# Designing a minibinder for a bacterial nuclear transport factor 2 family protein

An arginine set in a loop, beside an aromatic tyrosine, is the landmark of this site on a bacterial nuclear transport factor 2 family protein. Its long side chain offers both a positive charge and a surface to lean against.

Target sequence: MQEDELLEHLRSLEMELHRFETRADPKRLAQLLPPDFVEFSRSGRRYSLCDVLAEFSAPGAVLERIHSERFELAEVGDGVALLTYLSAHEDAAGAHYRWSLRSSMWLKVGSGWQMRFHQGTPEDGGEIA

Starting 63-residue minibinder: VDWLDPFGGPFSEAFRRRIAEVRRRHPDDPLVNNLRYYAALDRRLAAGDDDVDAILDDMFDLI

Predicted starting complex, target first:
Amino acid sequence: MQEDELLEHLRSLEMELHRFETRADPKRLAQLLPPDFVEFSRSGRRYSLCDVLAEFSAPGAVLERIHSERFELAEVGDGVALLTYLSAHEDAAGAHYRWSLRSSMWLKVGSGWQMRFHQGTPEDGGEIA
Amino acid sequence: VDWLDPFGGPFSEAFRRRIAEVRRRHPDDPLVNNLRYYAALDRRLAAGDDDVDAILDDMFDLI
């Protein structure tokens, strides 16, 4: 797969994980997130797959949209890709807030890909509050 | 008028005080007006996690 094709593929999987329908679907989450998944959150906490599943199963997540942009891909090993981007929450008026720098390590597993690691970092000086 | 907690009935006095504090510190954050955020916050507070700024930073913002 050419690098531009891989970028588009992993971007689409990342954006799928931002959708409410995906976050409400534990079977799909388990296909995209391996049992040893780890996230370092914006607040500097460590979350396991079980922690993420618990957070996504809480009622009410439907009302928040995730905006994402400026995806970049680096293949750092055979079947190992680092995906970086900017994300924000989008309110009902379409304004973006809670900007974050994001990094994800994607691993090729069989015929698919799984996100082994994710980190979010607050972006200093977000443009919209 | 008290809000009904979708997970267990009316919010407690202690919880209402904590919500008022969160709203004062983050008046422009749309998440602090989301009733479902308050239910998740109440669950974390009941479990002994009282760092509301960390909870607000992480709530619905994982992945």

That landmark is the target's Arg98. Nothing here has been assayed: all structures and effects on binding are a model's predictions. Each variant carries substitutions in the binder and is compared with the incumbent, the best design so far.

## The binder's helix 2 and its loops

We begin with arginine 36 to histidine in helix 2 and aspartate 61 to arginine near the C-terminus. The starting design has no reliable placement on the target, so neither old residue has known partners. The variant ranks worse. Its placement is also uncertain, leaving no contacts to explain why.

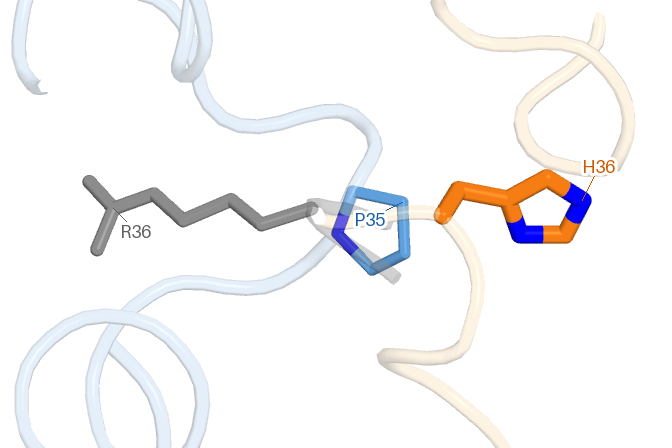
Arginine 36 to histidine near the target's Pro35, with the old binder overlaid on the new pose, the old side chain gray, the new one orange and target residues blue. Here and below, any dashes link polar atoms that lie close in one sampled model; some don't hold up in repeat predictions, and the text doesn't count them.

Aspartate 49 to glycine strips the charge from a loop residue with no assignable contacts. This is predicted to diminish binding. The complex stays ill-defined; extra loop flexibility is one possible cost.

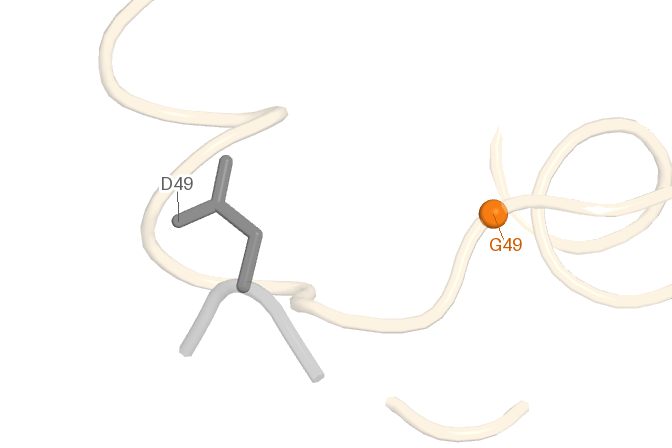
Aspartate 49 to glycine, old binder overlaid on the new pose, with no target residue near enough to draw.

Arginine 44 to alanine, in helix 2, comes with aspartate 61 to tyrosine, removing opposite charges whose partners are unknown. The ranking is about the same, and the binder still finds no dependable position.

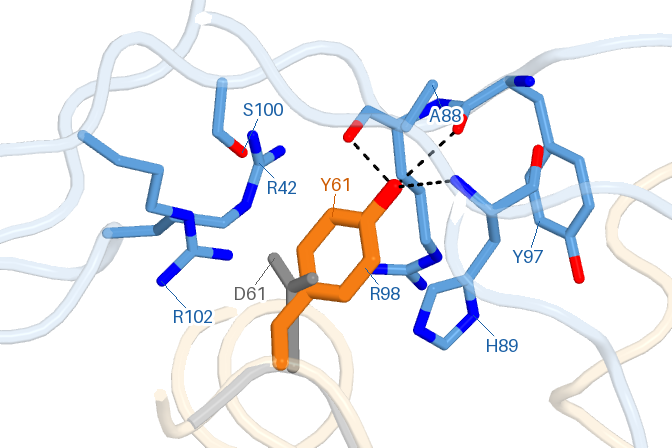
Aspartate 61 to tyrosine, with the target's Arg42, His89, Arg98 and Arg102.

Next come asparagine 34 to glycine in a loop and arginine 43 to aspartate in helix 2, again without known contacts. The modelled interaction gets weaker. With no trustworthy geometry, we cannot blame either substitution.

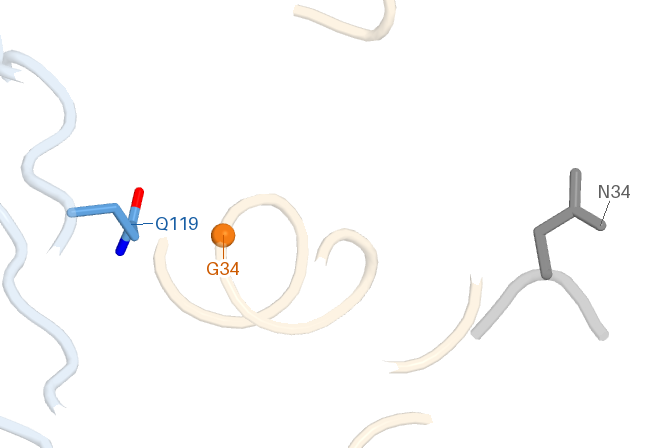
Asparagine 34 to glycine near the target's Gln119, old binder overlaid on the new pose.

Arginine 36 to alanine and aspartate 61 to asparagine neutralize the first pair of positions, whose partners remain undefined. Predicted binding is essentially unchanged and the placement still doubtful, so the starting design remains the incumbent.

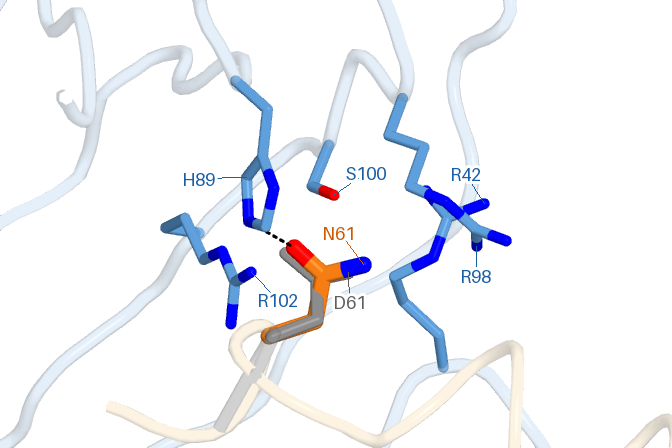
Aspartate 61 to asparagine, with the target's Arg42, His89, Arg98 and Arg102.

## Around the target's His89 and Arg98

Proline 30 to lysine and phenylalanine 60 to glycine alter two loop residues that have no established contacts. The variant is predicted to bind more tightly and becomes the incumbent. A defined interface now appears: the binder's Lys30 lies against the target's Tyr97 and forms a salt bridge with its Asp91, while the binder's Gly60 makes a backbone hydrogen bond to the target's His89. Lysine supplies a complementary charge, and glycine may let the chain approach closely, but their contributions cannot be separated.

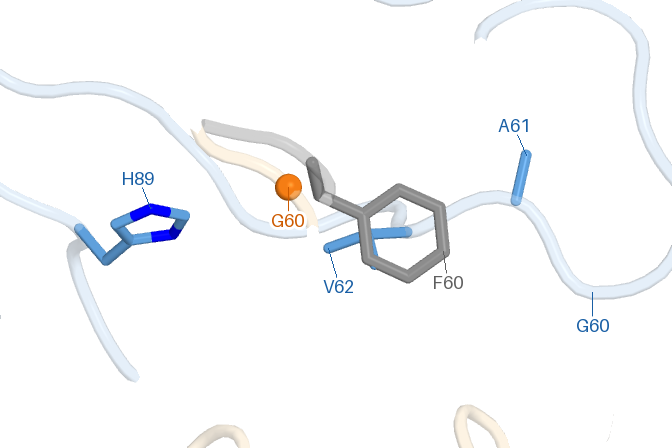
Phenylalanine 60 to glycine, with the target's Gly60, Ala61, Val62 and His89.

Leucine 31 to glutamate replaces a loop residue touching the target's Val62, His89, Tyr97 and Arg98. Alongside it, arginine 44 to lysine changes a residue that pairs with the target's Glu55, hydrogen bonds to Tyr47 and sits near the like-charged Arg45. The ranking barely moves, and the incumbent stays. The binder's Lys44 keeps only the salt bridge, Glu31 has no lasting partner, and Lys30 loses its contacts. Less repulsion from the target's Arg45 might offset these losses.

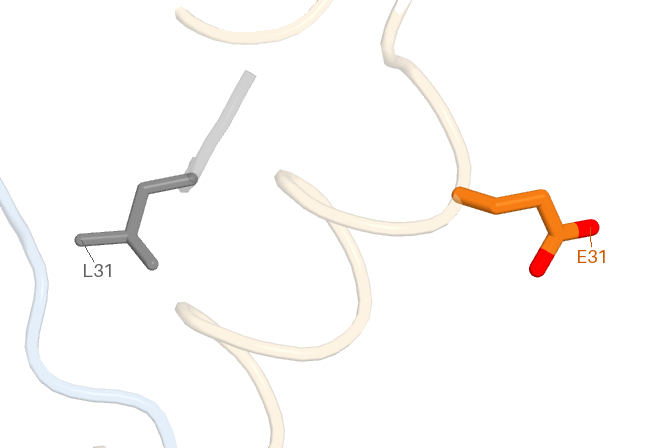
Leucine 31 to glutamate, old binder overlaid on the new pose, with no target residue near enough to draw.

Aspartate 57 to leucine changes a helix 3 residue that touches the target's Ser43 and makes backbone hydrogen bonds to Arg42 and Arg98. The substitution is predicted to boost binding and is carried forward. Leucine keeps the backbone bond to the target's Arg42 and nestles against Arg42, Ser43 and Ile128. Elsewhere the binder's Asp61 gains a salt bridge to the target's Arg98, though its Leu62 and Ile63 lose some packing. This spot probably suits a nonpolar side chain, which pays less than aspartate to shed water.

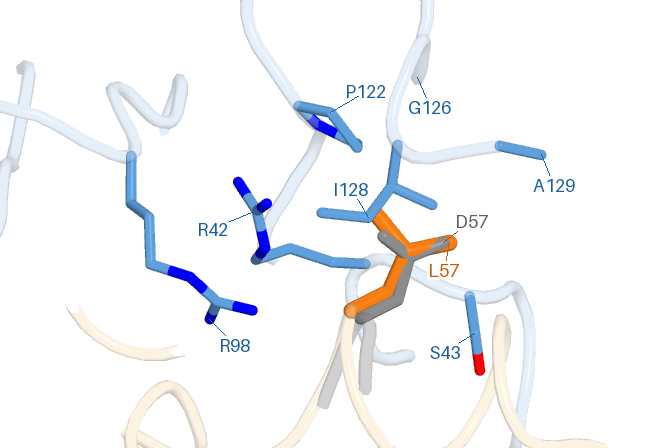
Aspartate 57 to leucine, with the target's Arg42, Ser43, Arg98 and Ile128.

Arginine 36 to glycine removes a salt bridge to the target's Glu64, while leucine 56 to tyrosine changes a helix 3 residue whose backbone bonds to the target's Arg98. The modelled interaction gets stronger, and both are kept. The binder's Gly36 only grazes target residues 60 to 62, and Tyr56 preserves the backbone bond. The binder's Tyr37 loses its contacts, but Leu62 and Ile63 regain theirs with the target's Val52 and Leu33, so the benefit may come from reseating the tail.

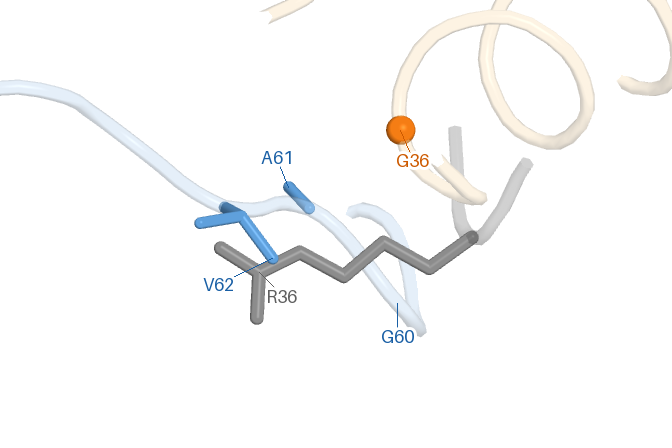
Arginine 36 to glycine, with the target's Gly60, Ala61 and Val62.

## The periphery and the target's Pro59–Gly60 loop

Proline 10 to glutamine and valine 32 to leucine affect loop residues with no persistent hold on the target. This variant ranks better and takes over as incumbent. Neither new residue engages the target; the binder's Met59 now meets the target's Glu55, while its Leu62 leaves the target's Val52. These shifts do not explain the gain, which may involve the binder's own fold.

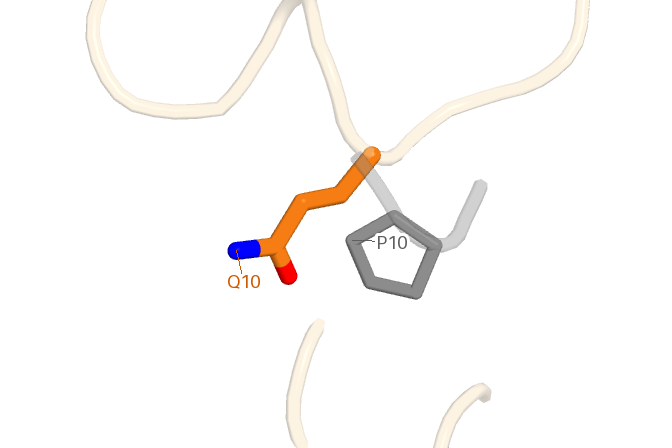
Proline 10 to glutamine, with no target residue near enough to draw.

Arginine 17 to alanine changes a helix 1 residue without a regular partner, and alanine 39 to threonine enlarges a helix 2 residue that brushes the target's Gly60. The pair is predicted to bind more weakly. Ala17 stays out of contact, and Thr39 skims the target's Pro59. The binder's Asn34 loses a hydrogen bond to the target's Glu64, and its Asp51 a salt bridge to the target's Arg45, suggesting a shift in seating.

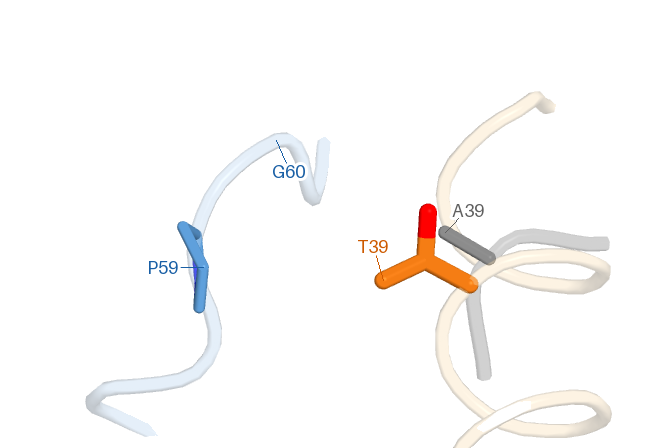
Alanine 39 to threonine, with the target's Pro59 and Gly60.

Methionine 59 to glutamine and leucine 62 to methionine alter the tail. Both old residues rest against the target's Glu55; Leu62 also meets Glu39 and Tyr47 and bonds through its backbone to Arg23. Predicted binding weakens. Gln59 hydrogen bonds to the target's Glu55, and Met62 trades Glu39 for Val52. However, the binder's Asn34, Arg44 and Asp51 lose polar links, which may outweigh the new bond.

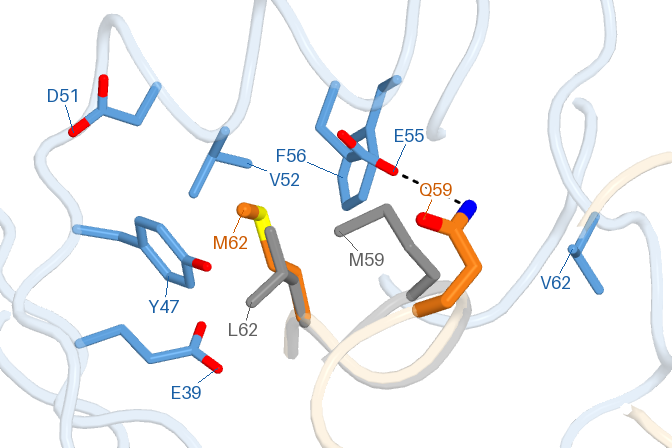
Leucine 62 to methionine and methionine 59 to glutamine, with the target's Glu39, Tyr47, Val52 and Glu55.

Alanine 39 to threonine now comes alone, at the position just touching the target's Gly60. It ranks worse. Threonine presses against that glycine, and the binder's Asp51 again loses the target's Arg45. A branched side chain seems too bulky here, and is also less favorable in a helix than alanine.

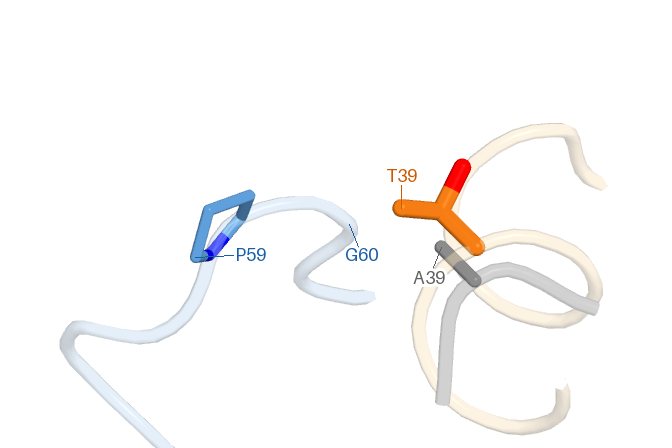
Alanine 39 to threonine alone, with the target's Pro59 and Gly60.

## The charged rim and the binder's tail

Aspartate 29 to tyrosine replaces a loop residue salt-bridged to the target's Arg98. Arginine 43 to tryptophan replaces one that pairs with the target's Glu55 and touches Ala58. The modelled interaction gets far weaker, and the binder can no longer be placed reliably. Exchanging complementary charges for bulky rings probably removes anchors, though either substitution could dominate.

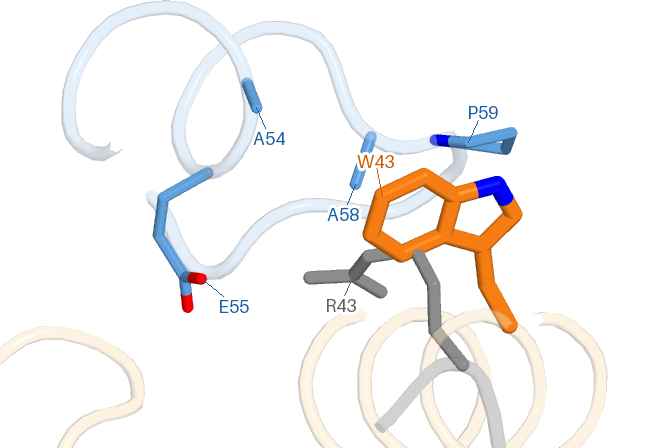
Arginine 43 to tryptophan, with the target's Ala54, Glu55, Ala58 and Pro59.

Leucine 57 to methionine changes the residue lying along the target's Arg42 and Ser43, and leucine 62 to glutamate the one against its Glu39, Tyr47 and Glu55. Together they are predicted to diminish binding. Met57 retains leucine's contacts and adds the target's Pro122, whereas Glu62 brings negative charge close to the target's Glu55. Repulsion is the likelier cause, although it is not isolated.

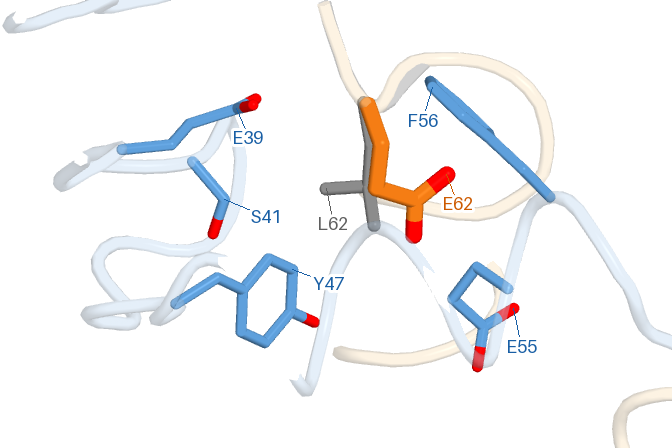
Leucine 62 to glutamate, with the target's Glu39, Tyr47 and Glu55.

Aspartate 29 to glutamate lengthens the partner of the target's Arg98 by one methylene. The variant is predicted to bind much more weakly. Glutamate keeps that salt bridge and adds one to the target's Arg42, but the binder's Lys30, Asn34 and Asp51 lose their links to the target's Asp91, Glu64 and Arg45. Length apparently matters as well as charge, perhaps because a longer side chain displaces the loop.

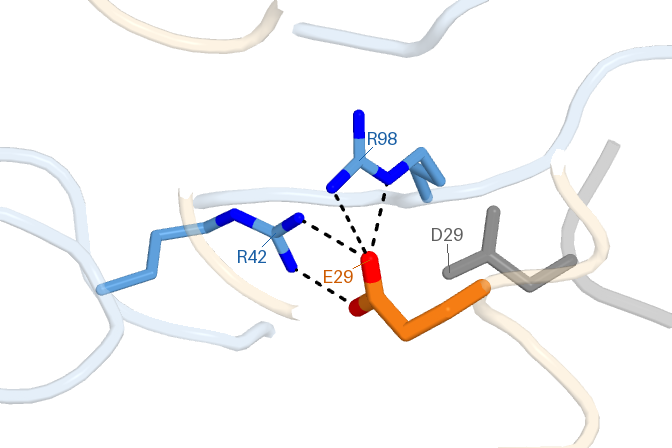
Aspartate 29 to glutamate, old binder overlaid on the new pose, with the target's Arg42 and Arg98.

Aspartate 58 to glutamine changes a helix 3 residue that hydrogen bonds to the target's Ser41, Ser43 and Tyr47 and to the backbone of Arg42 and Ser43. With it comes glycine 60 to aspartate, where the binder's backbone bonds to the target's His89. This ranks far worse, and no credible placement survives. Glutamine may fit the polar pocket poorly, or aspartate may crowd the space glycine leaves open.

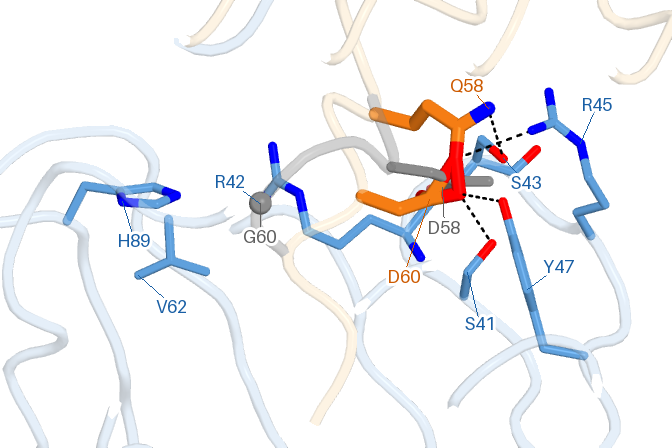
Aspartate 58 to glutamine and glycine 60 to aspartate, with the target's Ser41, Arg42, Ser43, Tyr47 and His89.

## The whole interface

The best design is the incumbent carrying Gln10, Lys30, Leu32, Gly36, Tyr56, Leu57 and Gly60. It ranks far better than the start and has a confidently predicted interface.

Final sequence: VDWLDPFGGQFSEAFRRRIAEVRRRHPDDKLLNNLGYYAALDRRLAAGDDDVDAIYLDMGDLI

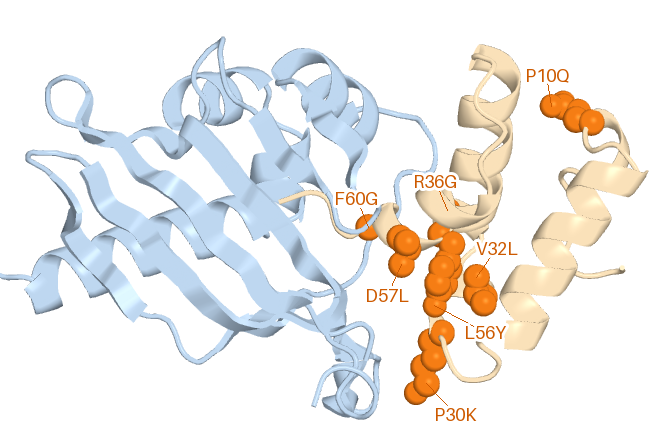
The final complex, target pale blue and binder pale orange, with side chains that differ from the start as orange spheres.

The predictions favor a closely fitted binder tail. Leu57 supplies nonpolar bulk beside the target's Arg42, Asp58 a short hydrogen bond acceptor around its Ser41 and Ser43, and Gly60 a close approach to its His89. The binder's Asp61 pairs with the target's Arg42, Arg98 and Arg102, and its Leu62 covers the target's Tyr47. The binder's Ile63, never varied, fills a hydrophobic pocket lined by the target's Leu17, Leu33, Phe37, Val52, Phe56 and Met115.

Around this core, the modelled complex favors matched charges: the binder's Asp29 for the target's Arg98, Lys30 for Asp91, Arg43 and Arg44 for Glu55, and Asp49 and Asp51 for Arg45. The predictions argue against lengthening binder residue 29 or enlarging residue 39. Less certainly, because these substitutions came in pairs, they disfavor an aromatic ring at 43, an acid at 62, and disturbing Asp58 and Gly60.